User: The target is a putative Se/S carrier protein-like domain-containing protein from Clostridia: MKEKVLTTMVTFETTTQAIAMERECKKNKFTGRLIPVPREISASCGLAWKCGEQNEEETASYMKEQDLEYEKIYRILA

The starting design is an antibody Fv: VH: QVQLQESGPGLVKPSQTLSLTCSFSGFSVTDPSFFVGWIRQPSGKGLEWLAHINLKDKKEYNPSLKSRLTISKDTSKNQVSLKITSVTAADTAVYFCAHLGIERLAYEYWGQGTLVTVSS VL: DIQMTQSTSSLSASVGDRVTITCRASQSIDGYLNWYQQKPGKAVKLLIYYGSNLQSGVPSRFSGSGSGTDYTLTISSLQQEDFATYFCQQSYGLPFTFGQGTKLEIK

In silico complex, binder last:
Amino acid sequence: MKEKVLTTMVTFETTTQAIAMERECKKNKFTGRLIPVPREISASCGLAWKCGEQNEEETASYMKEQDLEYEKIYRILA
Amino acid sequence: QVQLQESGPGLVKPSQTLSLTCSFSGFSVTDPSFFVGWIRQPSGKGLEWLAHINLKDKKEYNPSLKSRLTISKDTSKNQVSLKITSVTAADTAVYFCAHLGIERLAYEYWGQGTLVTVSS
Amino acid sequence: DIQMTQSTSSLSASVGDRVTITCRASQSIDGYLNWYQQKPGKAVKLLIYYGSNLQSGVPSRFSGSGSGTDYTLTISSLQQEDFATYFCQQSYGLPFTFGQGTKLEIK
């Protein structure tokens, strides 16, 4: 079982937004992956991006730079 | 073991509504990773993505067909349904339901398909 | 919408041959390209995801390659059970779209 660590997560309003996050992050090596939204998070779309080591500020700055739309950024044990 | 199975009417008359059901085992409409879509294949032709639905009831449709499509899920029956209104001969196809793998962004599990013919 | 084109609709080959099937996207899809195998009366089977990754349980004679707009599925040594129709599909964006298919027939 993998130990939980405080992790930045991004939720989306649409599947299109989630797919866009995946492809831009993979292209630019912004570490992370798509996951199902954790049960404790209320979100419009059932997909979330689980960041690697990036904090909230780094993630928000990256998404603004890449013109990526999202619903909300969280810090959560995951 | 993940399995999906389509059920449909076989024959539908033009202008009527086509209703399809996807039943499955090995996963539930309540699973966090639940993500089911519909794909169709007219005879001798390629595959066309129609719609999908996920755990949070987020529904997305092929824009070319959006006005005629309704996808839904039934938690009590553990099923997904698709309706296509105002059908024509162009809607004659084999219809598949399939489960999208979120991490791979690929349809990892498919049903065997059900043929629907639109004919007078 | 991103159009996916498989220019060859039918291919004939012999058991043991190396076979390539091509797929072209109407725009760059950055490797977000899947390959599927379809046999009559059977569930469609995922072979390759994200351009080149082999799905679990798929024989190693199958491989995918390509980038940008041009992608290839290769079967290094064709087996009798490989008679099927093969489809590419882009997962770069919605709506997901498929190639028209390439039917592989054994001589």
């Amino acid at each position: 079982m993998k130990e939980k660590v405080l992790t930045t997560m991004v939720t989306f309003e649409t599947t299109t937004q989630a797919i866009a996050m995946e492809r831009e992050c993979k292209k630019n090596k912004f570490t992370g992956r798509l996951i199902p939204v954790p049960r404790e998070i209320s979100a419009s779309c059932g997909l979330a991006w689980k960041c690697g080591e990036q904090n909230e500020e780094e993630t928000a700055s990256y998404m603004k730079e890449q013109d990526l739309e999202y619903e909300k950024i969280y810090r959560i044990l995951a | 073991q993940v399995q999906l199975q389509e059920s449909g009417p076989g024959l539908v008359k033009p202008s009527q509504t086509l209703s399809l059901t996807c039943s499955f085992s090995g996963f539930s409409v309540t699973d966090p990773s639940f993500f089911v879509g519909w794909i169709r294949q007219p005879s001798g032709k390629g595959l066309e993505w129609l719609a999908h639905i996920n755990l949070k009831d987020k529904k997305e449709y092929n824009p070319s067909l959006k006005s005629r499509l309704t996808i839904s899920k039934d938690t009590s029956k553990n099923q997904v349904s698709l309706k296509i209104t105002s059908v024509t001969a162009a809607d004659t196809a084999v219809y598949f339901c399939a489960h999208l793998g979120i991490e791979r962004l690929a349809y990892e599990y498919w049903g065997q398909g059900t043929l629907v013919t639109v004919s007078s | 919408d991103i159009q996916m084109t498989q220019s060859t609709s039918s291919l004939s080959a012999s058991v043991g041959d190396r076979v390539t099937i091509t797929c072209r996207a109407s725009q760059s899809i950055d490797g977000y390209l899947n390959w599927y195998q379809q046999k009559p009366g059977k569930a469609v089977k995922l072979l390759i995801y994200y351009g080149s990754n082999l799905q679990s349980g798929v024989p190693s004679r199958f491989s995918g390659s390509g980038s940008g707009t041009d992608y290839t599925l290769t079967i290094s040594s064709l087996q009798q059970e490989d008679f099927a129709t093969y489809f590419c599909q882009q997962s770069y964006g919605l709506p997901f779209t498929f190639g028209q298919g390439t039917k592989l027939e054994i001589k």

How does it sit?

Reply: Numbering each chain sequentially, the heavy chain covers target Glu13 to Thr15 and the strands and loop from Arg33 to Leu47. The light chain meets the target helix bearing Ile19, Glu22, Arg23 and Lys26. All structures and binding outcomes here are computed, not measured.

User: Light-chain Phe96 rests on target Ile19. Hypothetically, would Phe96His make binding worse or better?

Reply: Far worse, by prediction. No reliable pose emerges, but polar histidine probably suits that hydrophobic contact poorly.

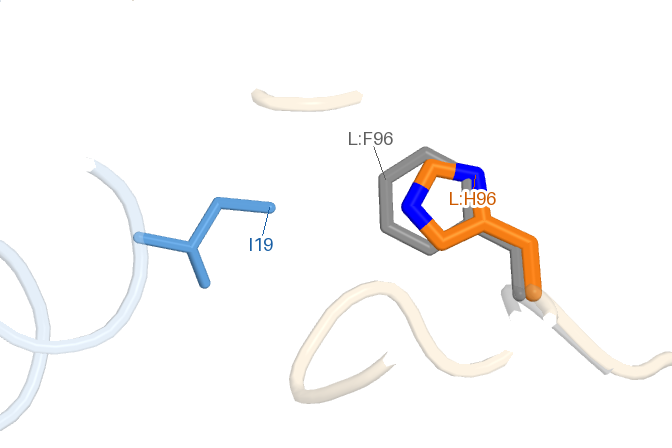
Light-chain Phe96His overlaid on the earlier pose by target Ile19, with the old side chain gray, the new orange and the target blue. In every panel, a dashed line is a polar contact in that particular model; the text goes by what most predictions agree on, which may be fewer bonds.

User: Heavy-chain Ile102 touches target Leu34, Ile35, Pro36 and Leu47; light-chain Tyr32 hydrogen-bonds to target Glu22. Do Ile102Leu and Tyr32Arg affect binding at all?

Reply: Yes, they greatly weaken predicted binding, leaving the placement uncertain. Altered branching or a positive charge near target Arg23 could be responsible.

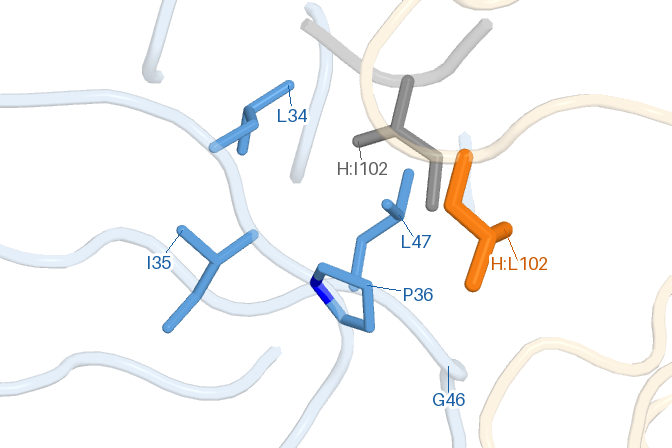
Heavy-chain Ile102Leu among target Leu34, Ile35, Pro36 and Leu47.

User: Heavy-chain Leu55 has no stable contact, while heavy-chain Lys58 meets target Thr14 and the Glu13 backbone. Is binding lower or higher after Leu55Phe and Lys58His?

Reply: Much higher in the model, making this the working design. Phe55 lies against target Val37 and Gly46, and His58 against Cys45. Heavy-chain Thr30 and Asn54 gain hydrogen bonds to target Arg39 and Cys45, respectively. The rings may cover this loop better, though neither earns separate credit.

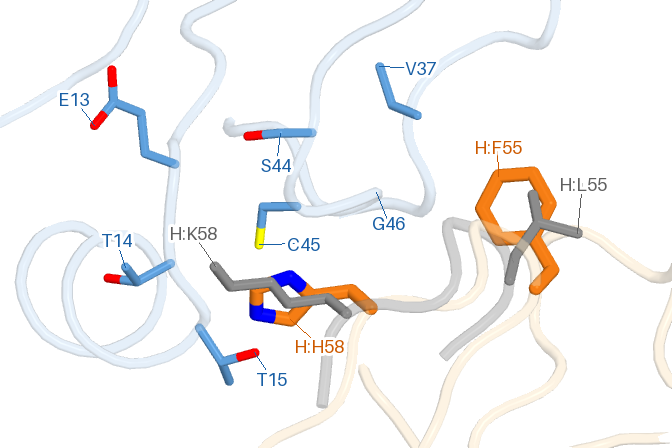
Heavy-chain Leu55Phe and Lys58His near target Thr14, Val37, Cys45 and Gly46.

User: Light-chain Gly93 grazes target Ile19 and Arg23, and light-chain Phe96 contacts Ile19. Would Gly93Tyr with Phe96Val be worse or better?

Reply: Predicted binding is worse. Tyr93 only brushes target Arg23, and Val96 seems too short to reach Ile19.

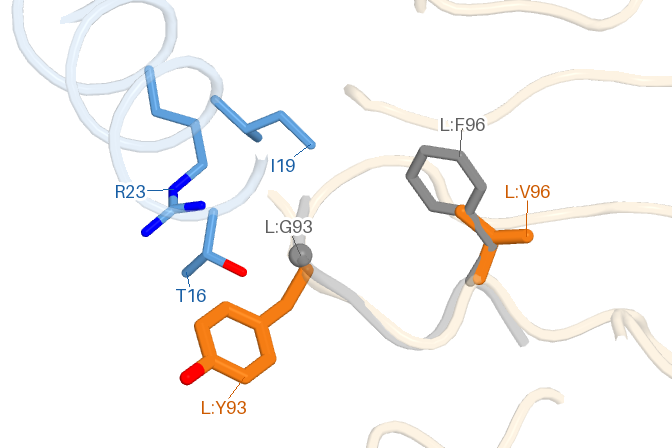
Light-chain Gly93Tyr and Phe96Val beside target Thr16, Ile19 and Arg23.

User: Heavy-chain His58 touches target Cys45, and heavy-chain Glu60 hydrogen-bonds to target Thr15's backbone. Do His58Tyr and Glu60Asn do anything?

Reply: Yes, computed binding weakens sharply, with no trustworthy pose. Tyrosine may crowd the loop, or the shorter, neutral asparagine may miss the backbone.

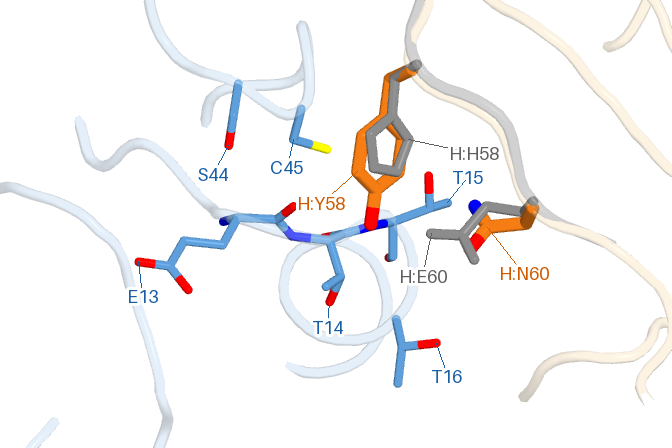
Heavy-chain His58Tyr and Glu60Asn overlaid on the earlier pose near target Thr15 and Cys45.

User: Heavy-chain Lys56 meets target Val37, Gly46 and the Ile41 backbone; heavy-chain Leu105 skims target Ile19, Glu22 and Leu34. Is binding lower or higher after Lys56Ser and Leu105Gln?

Reply: Far lower, as modelled, and the new contacts are uncertain. Losing lysine's reach or leucine's hydrophobic surface could matter.

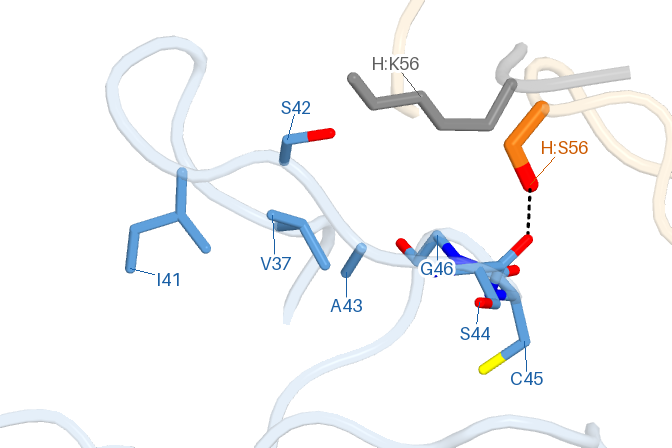
Heavy-chain Lys56Ser near target Val37, Ile41 and Gly46.

User: Heavy-chain Thr30 bonds through its backbone to target Arg39. Would Thr30Ser make binding worse or better?

Reply: Neither, in the prediction. Ser30 holds no lasting contact, suggesting that bond contributes little. Threonine stays.

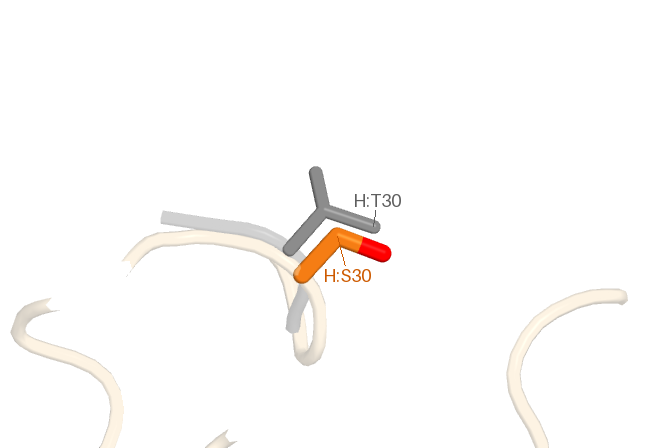
Heavy-chain Thr30Ser, with no target residue close enough to draw.

User: Heavy-chain Ser33 just reaches target Pro36. Does Ser33Phe change binding at all?

Reply: Not really; it is predicted to be neutral and is not kept. The ring settles against Pro36, apparently adding little.

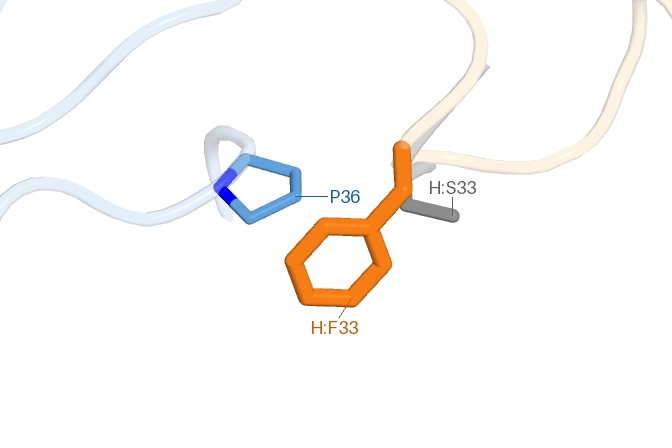
Heavy-chain Ser33Phe beside target Pro36.

User: With heavy-chain Ser33 grazing target Pro36, and heavy-chain Ile102 against target Leu34, Pro36 and Leu47, is binding lower or higher after Ser33Tyr and Ile102Tyr?

Reply: Lower, by prediction. Both tyrosines touch target Pro36, but Tyr102 trades target Leu34 for Ile35, and heavy-chain Asn54 loses its hydrogen bond. The added bulk may displace neighbouring loops.

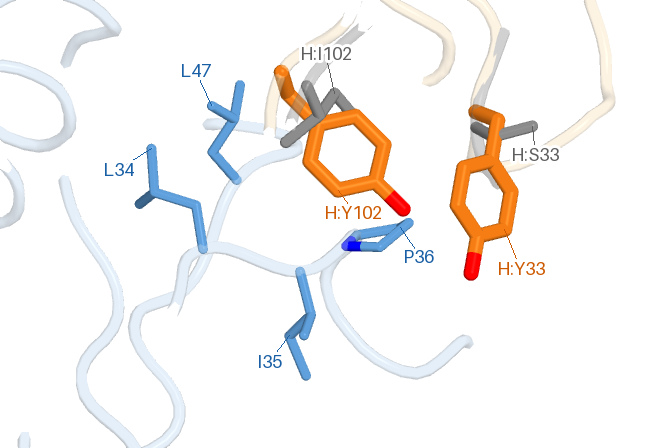
Heavy-chain Ser33Tyr and Ile102Tyr among target Leu34, Ile35, Pro36 and Leu47.

User: Heavy-chain Phe35 touches target Leu47; light-chain Tyr32 bonds to target Glu22 and leans on Arg23. Would Phe35Met with Tyr32Phe be worse or better?

Reply: Neither, as computed, so neither is kept. Met35 retains target Leu47, while Phe32 loses the hydrogen bond but contacts target Glu22, Arg23 and Lys26. Preserved packing may suffice.

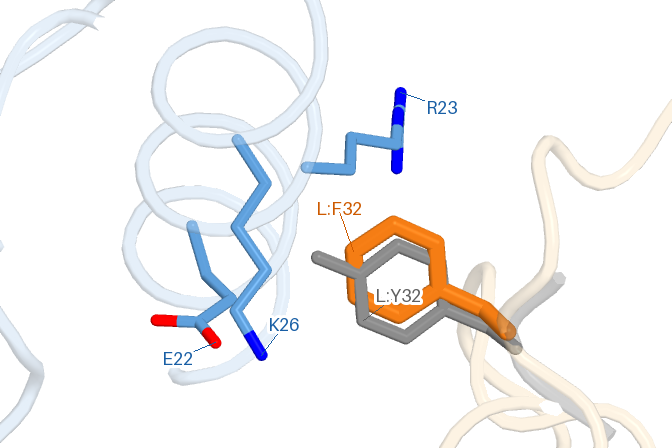
Light-chain Tyr32Phe near target Glu22, Arg23 and Lys26.

User: Light-chain Tyr50 rests on target Lys26, and light-chain Tyr92 bonds to target Arg23 through backbone and side chain. Do Tyr50Phe and Tyr92Ala affect binding?

Reply: Yes, they strengthen predicted binding and join the working design. Phe50 loses its contact, while Ala92 keeps the backbone bond. Target Arg23 gains a salt bridge with light-chain Asp30 and a bond to light-chain Ser28's backbone, perhaps because alanine makes room. Heavy-chain Leu105 also settles onto target Leu34.

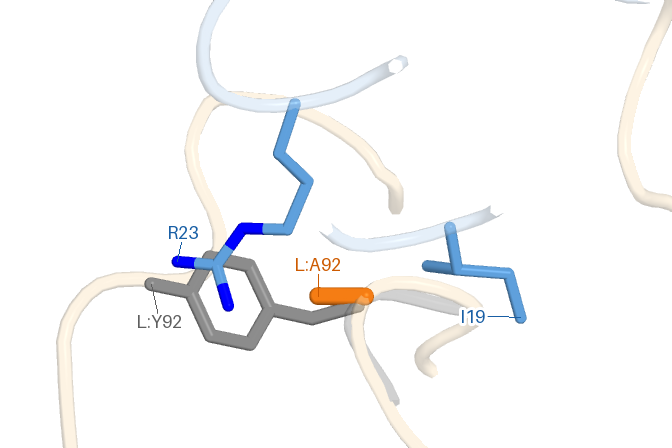
Light-chain Tyr92Ala beside target Ile19 and Arg23.

User: Light-chain Ala92 now touches target Arg23. Is binding lower or higher after the reverse mutation, Ala92Tyr, alone?

Reply: Lower in the model. Tyrosine still meets Arg23, but those newly gained contacts disappear. This trial isolates position 92 and supports the idea that a small residue frees the arginine for better partners.

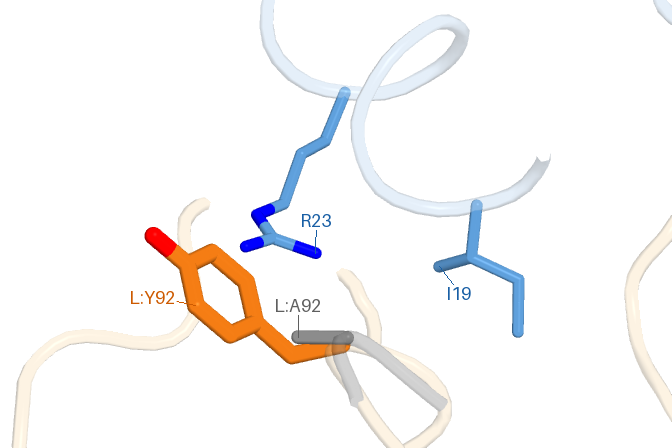
Light-chain Ala92Tyr beside target Ile19 and Arg23.

User: Heavy-chain Thr30 bonds to target Arg39, and heavy-chain Pro32 lies against target Pro36 and Arg39. Would Thr30Gln with Pro32Tyr be worse or better?

Reply: Expected binding is worse. Tyr32 keeps the packing and adds a hydrogen bond to Arg39, while Gln30 loses contact. Proline's rigidity may be worth more than the new bond.

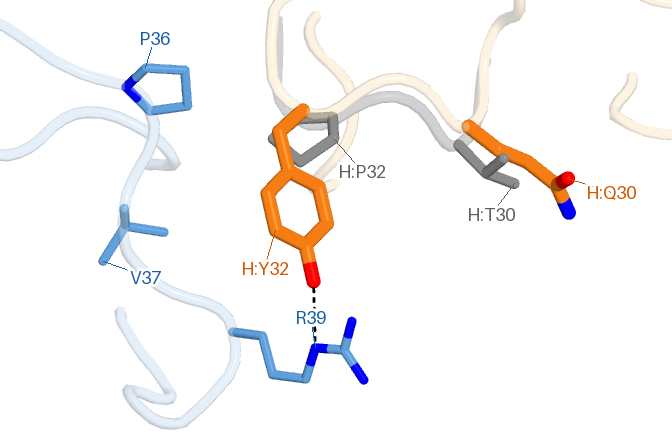
Heavy-chain Thr30Gln and Pro32Tyr near target Pro36, Val37 and Arg39.

User: Heavy-chain Ser33 skims target Pro36, and light-chain Leu94 touches target Thr15. Do Ser33Phe and Leu94Tyr do anything?

Reply: Yes, modelled binding weakens greatly. Phe33 meets target Pro36 and Tyr94 spans target Thr15, Thr16 and Ile19, but heavy-chain His52 and Lys56 lose contacts. Since Ser33Phe alone is neutral in an earlier design, crowding by tyrosine is the likelier cause.

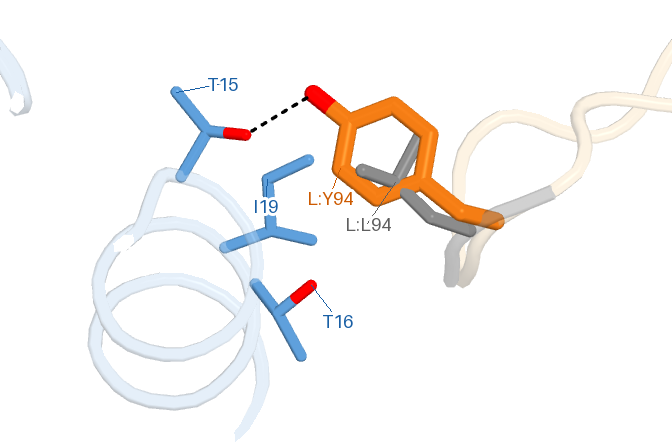
Light-chain Leu94Tyr near target Thr15, Thr16 and Ile19.

User: Heavy-chain Leu105 contacts target Leu34, and light-chain Tyr32 bonds to target Glu22. Is binding lower or higher after Leu105Pro and Tyr32Phe?

Reply: Much lower, by prediction. Pro105 leaves Leu34 and merely grazes Glu22, while Phe32 packs without hydrogen bonds. Tyr32Phe is tolerated in the earlier pairing, so suspicion falls on proline distorting its loop.

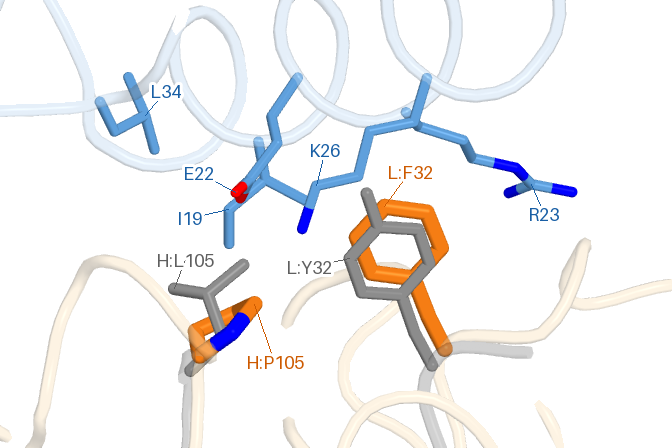
Heavy-chain Leu105Pro and light-chain Tyr32Phe near target Glu22, Arg23 and Leu34.

User: Heavy-chain Ser33 brushes target Pro36; light-chain Asp30 forms salt bridges with target Arg23 and Lys27. Would Ser33Leu with Asp30Trp be worse or better?

Reply: Worse, as computed. Leu33 rests on Pro36 and Trp30 on Arg23, but the salt bridges and nearby hydrogen bonds vanish. This positive patch probably prefers an acidic partner.

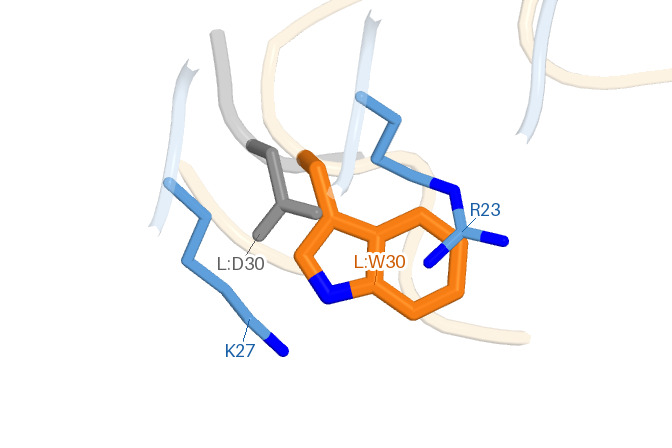
Light-chain Asp30Trp beside target Arg23 and Lys27.

User: Heavy-chain Phe35 contacts target Leu47, and light-chain Ser91 grazes target Ile19. Do Phe35Leu and Ser91Asp affect binding?

Reply: Yes, predicted binding falls steeply. Leu35 loses Leu47, Asp91 still only skims Ile19, and heavy-chain His52 and Lys56 lose packing. A cavity or a poorly solvated charge could explain it.

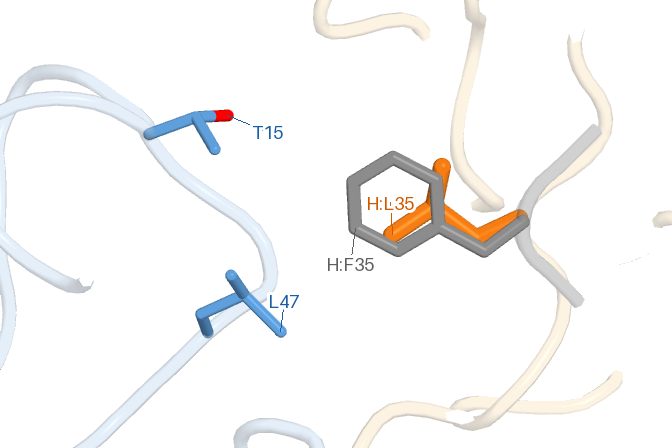
Heavy-chain Phe35Leu near target Thr15 and Leu47.

User: Heavy-chain Asn54 hydrogen-bonds to target Cys45's backbone. Is binding lower or higher after Asn54Thr?

Reply: Higher in the model, so it joins the working design. Thr54 keeps the bond, and heavy-chain Phe35, Lys56 and His58 gain contacts with target Thr15, Cys45 and Thr14, respectively. Some other packing on Thr15 is lost, as is light-chain Ala92's backbone bond. Compact, branched threonine may seat its loop more snugly.

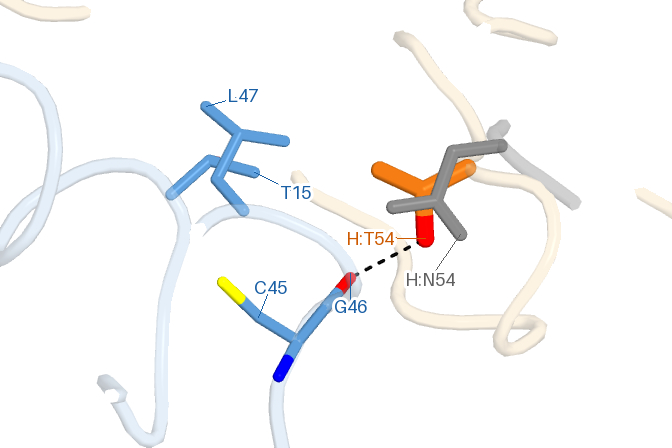
Heavy-chain Asn54Thr near target Thr15, Cys45, Gly46 and Leu47.

User: Which design ranks highest, and what does this target want?

Reply: The best carries heavy-chain Asn54Thr, Leu55Phe and Lys58His with light-chain Tyr50Phe and Tyr92Ala, and is predicted to bind far better than the start: VH: QVQLQESGPGLVKPSQTLSLTCSFSGFSVTDPSFFVGWIRQPSGKGLEWLAHITFKDHKEYNPSLKSRLTISKDTSKNQVSLKITSVTAADTAVYFCAHLGIERLAYEYWGQGTLVTVSS VL: DIQMTQSTSSLSASVGDRVTITCRASQSIDGYLNWYQQKPGKAVKLLIYFGSNLQSGVPSRFSGSGSGTDYTLTISSLQQEDFATYFCQQSAGLPFTFGQGTKLEIK

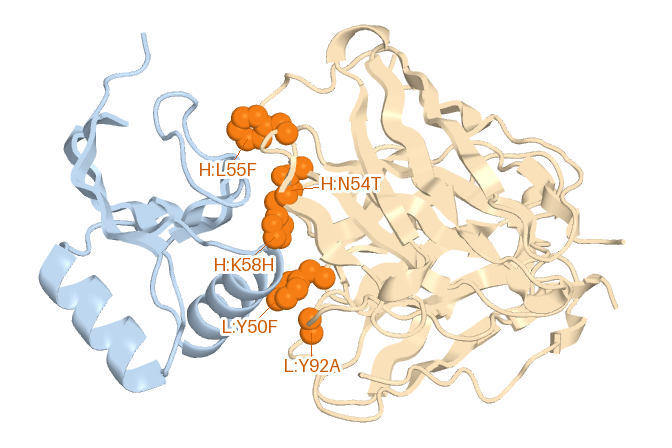
The final complex, target pale blue and binder pale orange, with side chains changed from the start as orange spheres.

Along the target loop from Val37 to Gly46, the predictions favor heavy-chain Thr54, rings at 55 and 58 (introduced together), and long Lys56, with acidic Glu60 bonding to target Thr15 and Thr16 nearby. Target Leu34, Pro36 and Leu47 appear to want fitted hydrophobic partners, supplied by heavy-chain Phe35, Ile102 and Leu105.

On the target helix, they favor light-chain Phe96 against Ile19, a light-chain aromatic at 32 against Glu22, and acidic light-chain Asp30 with small Ala92 around target Arg23.

They argue against histidine at light-chain 96 and tyrosine at light-chain 92. Paired mutations also cast doubt on tyrosine at light-chain 94, proline at heavy-chain 105 and removing the salt bridges. Extra packing alone, as at heavy-chain 33, need not improve predicted binding.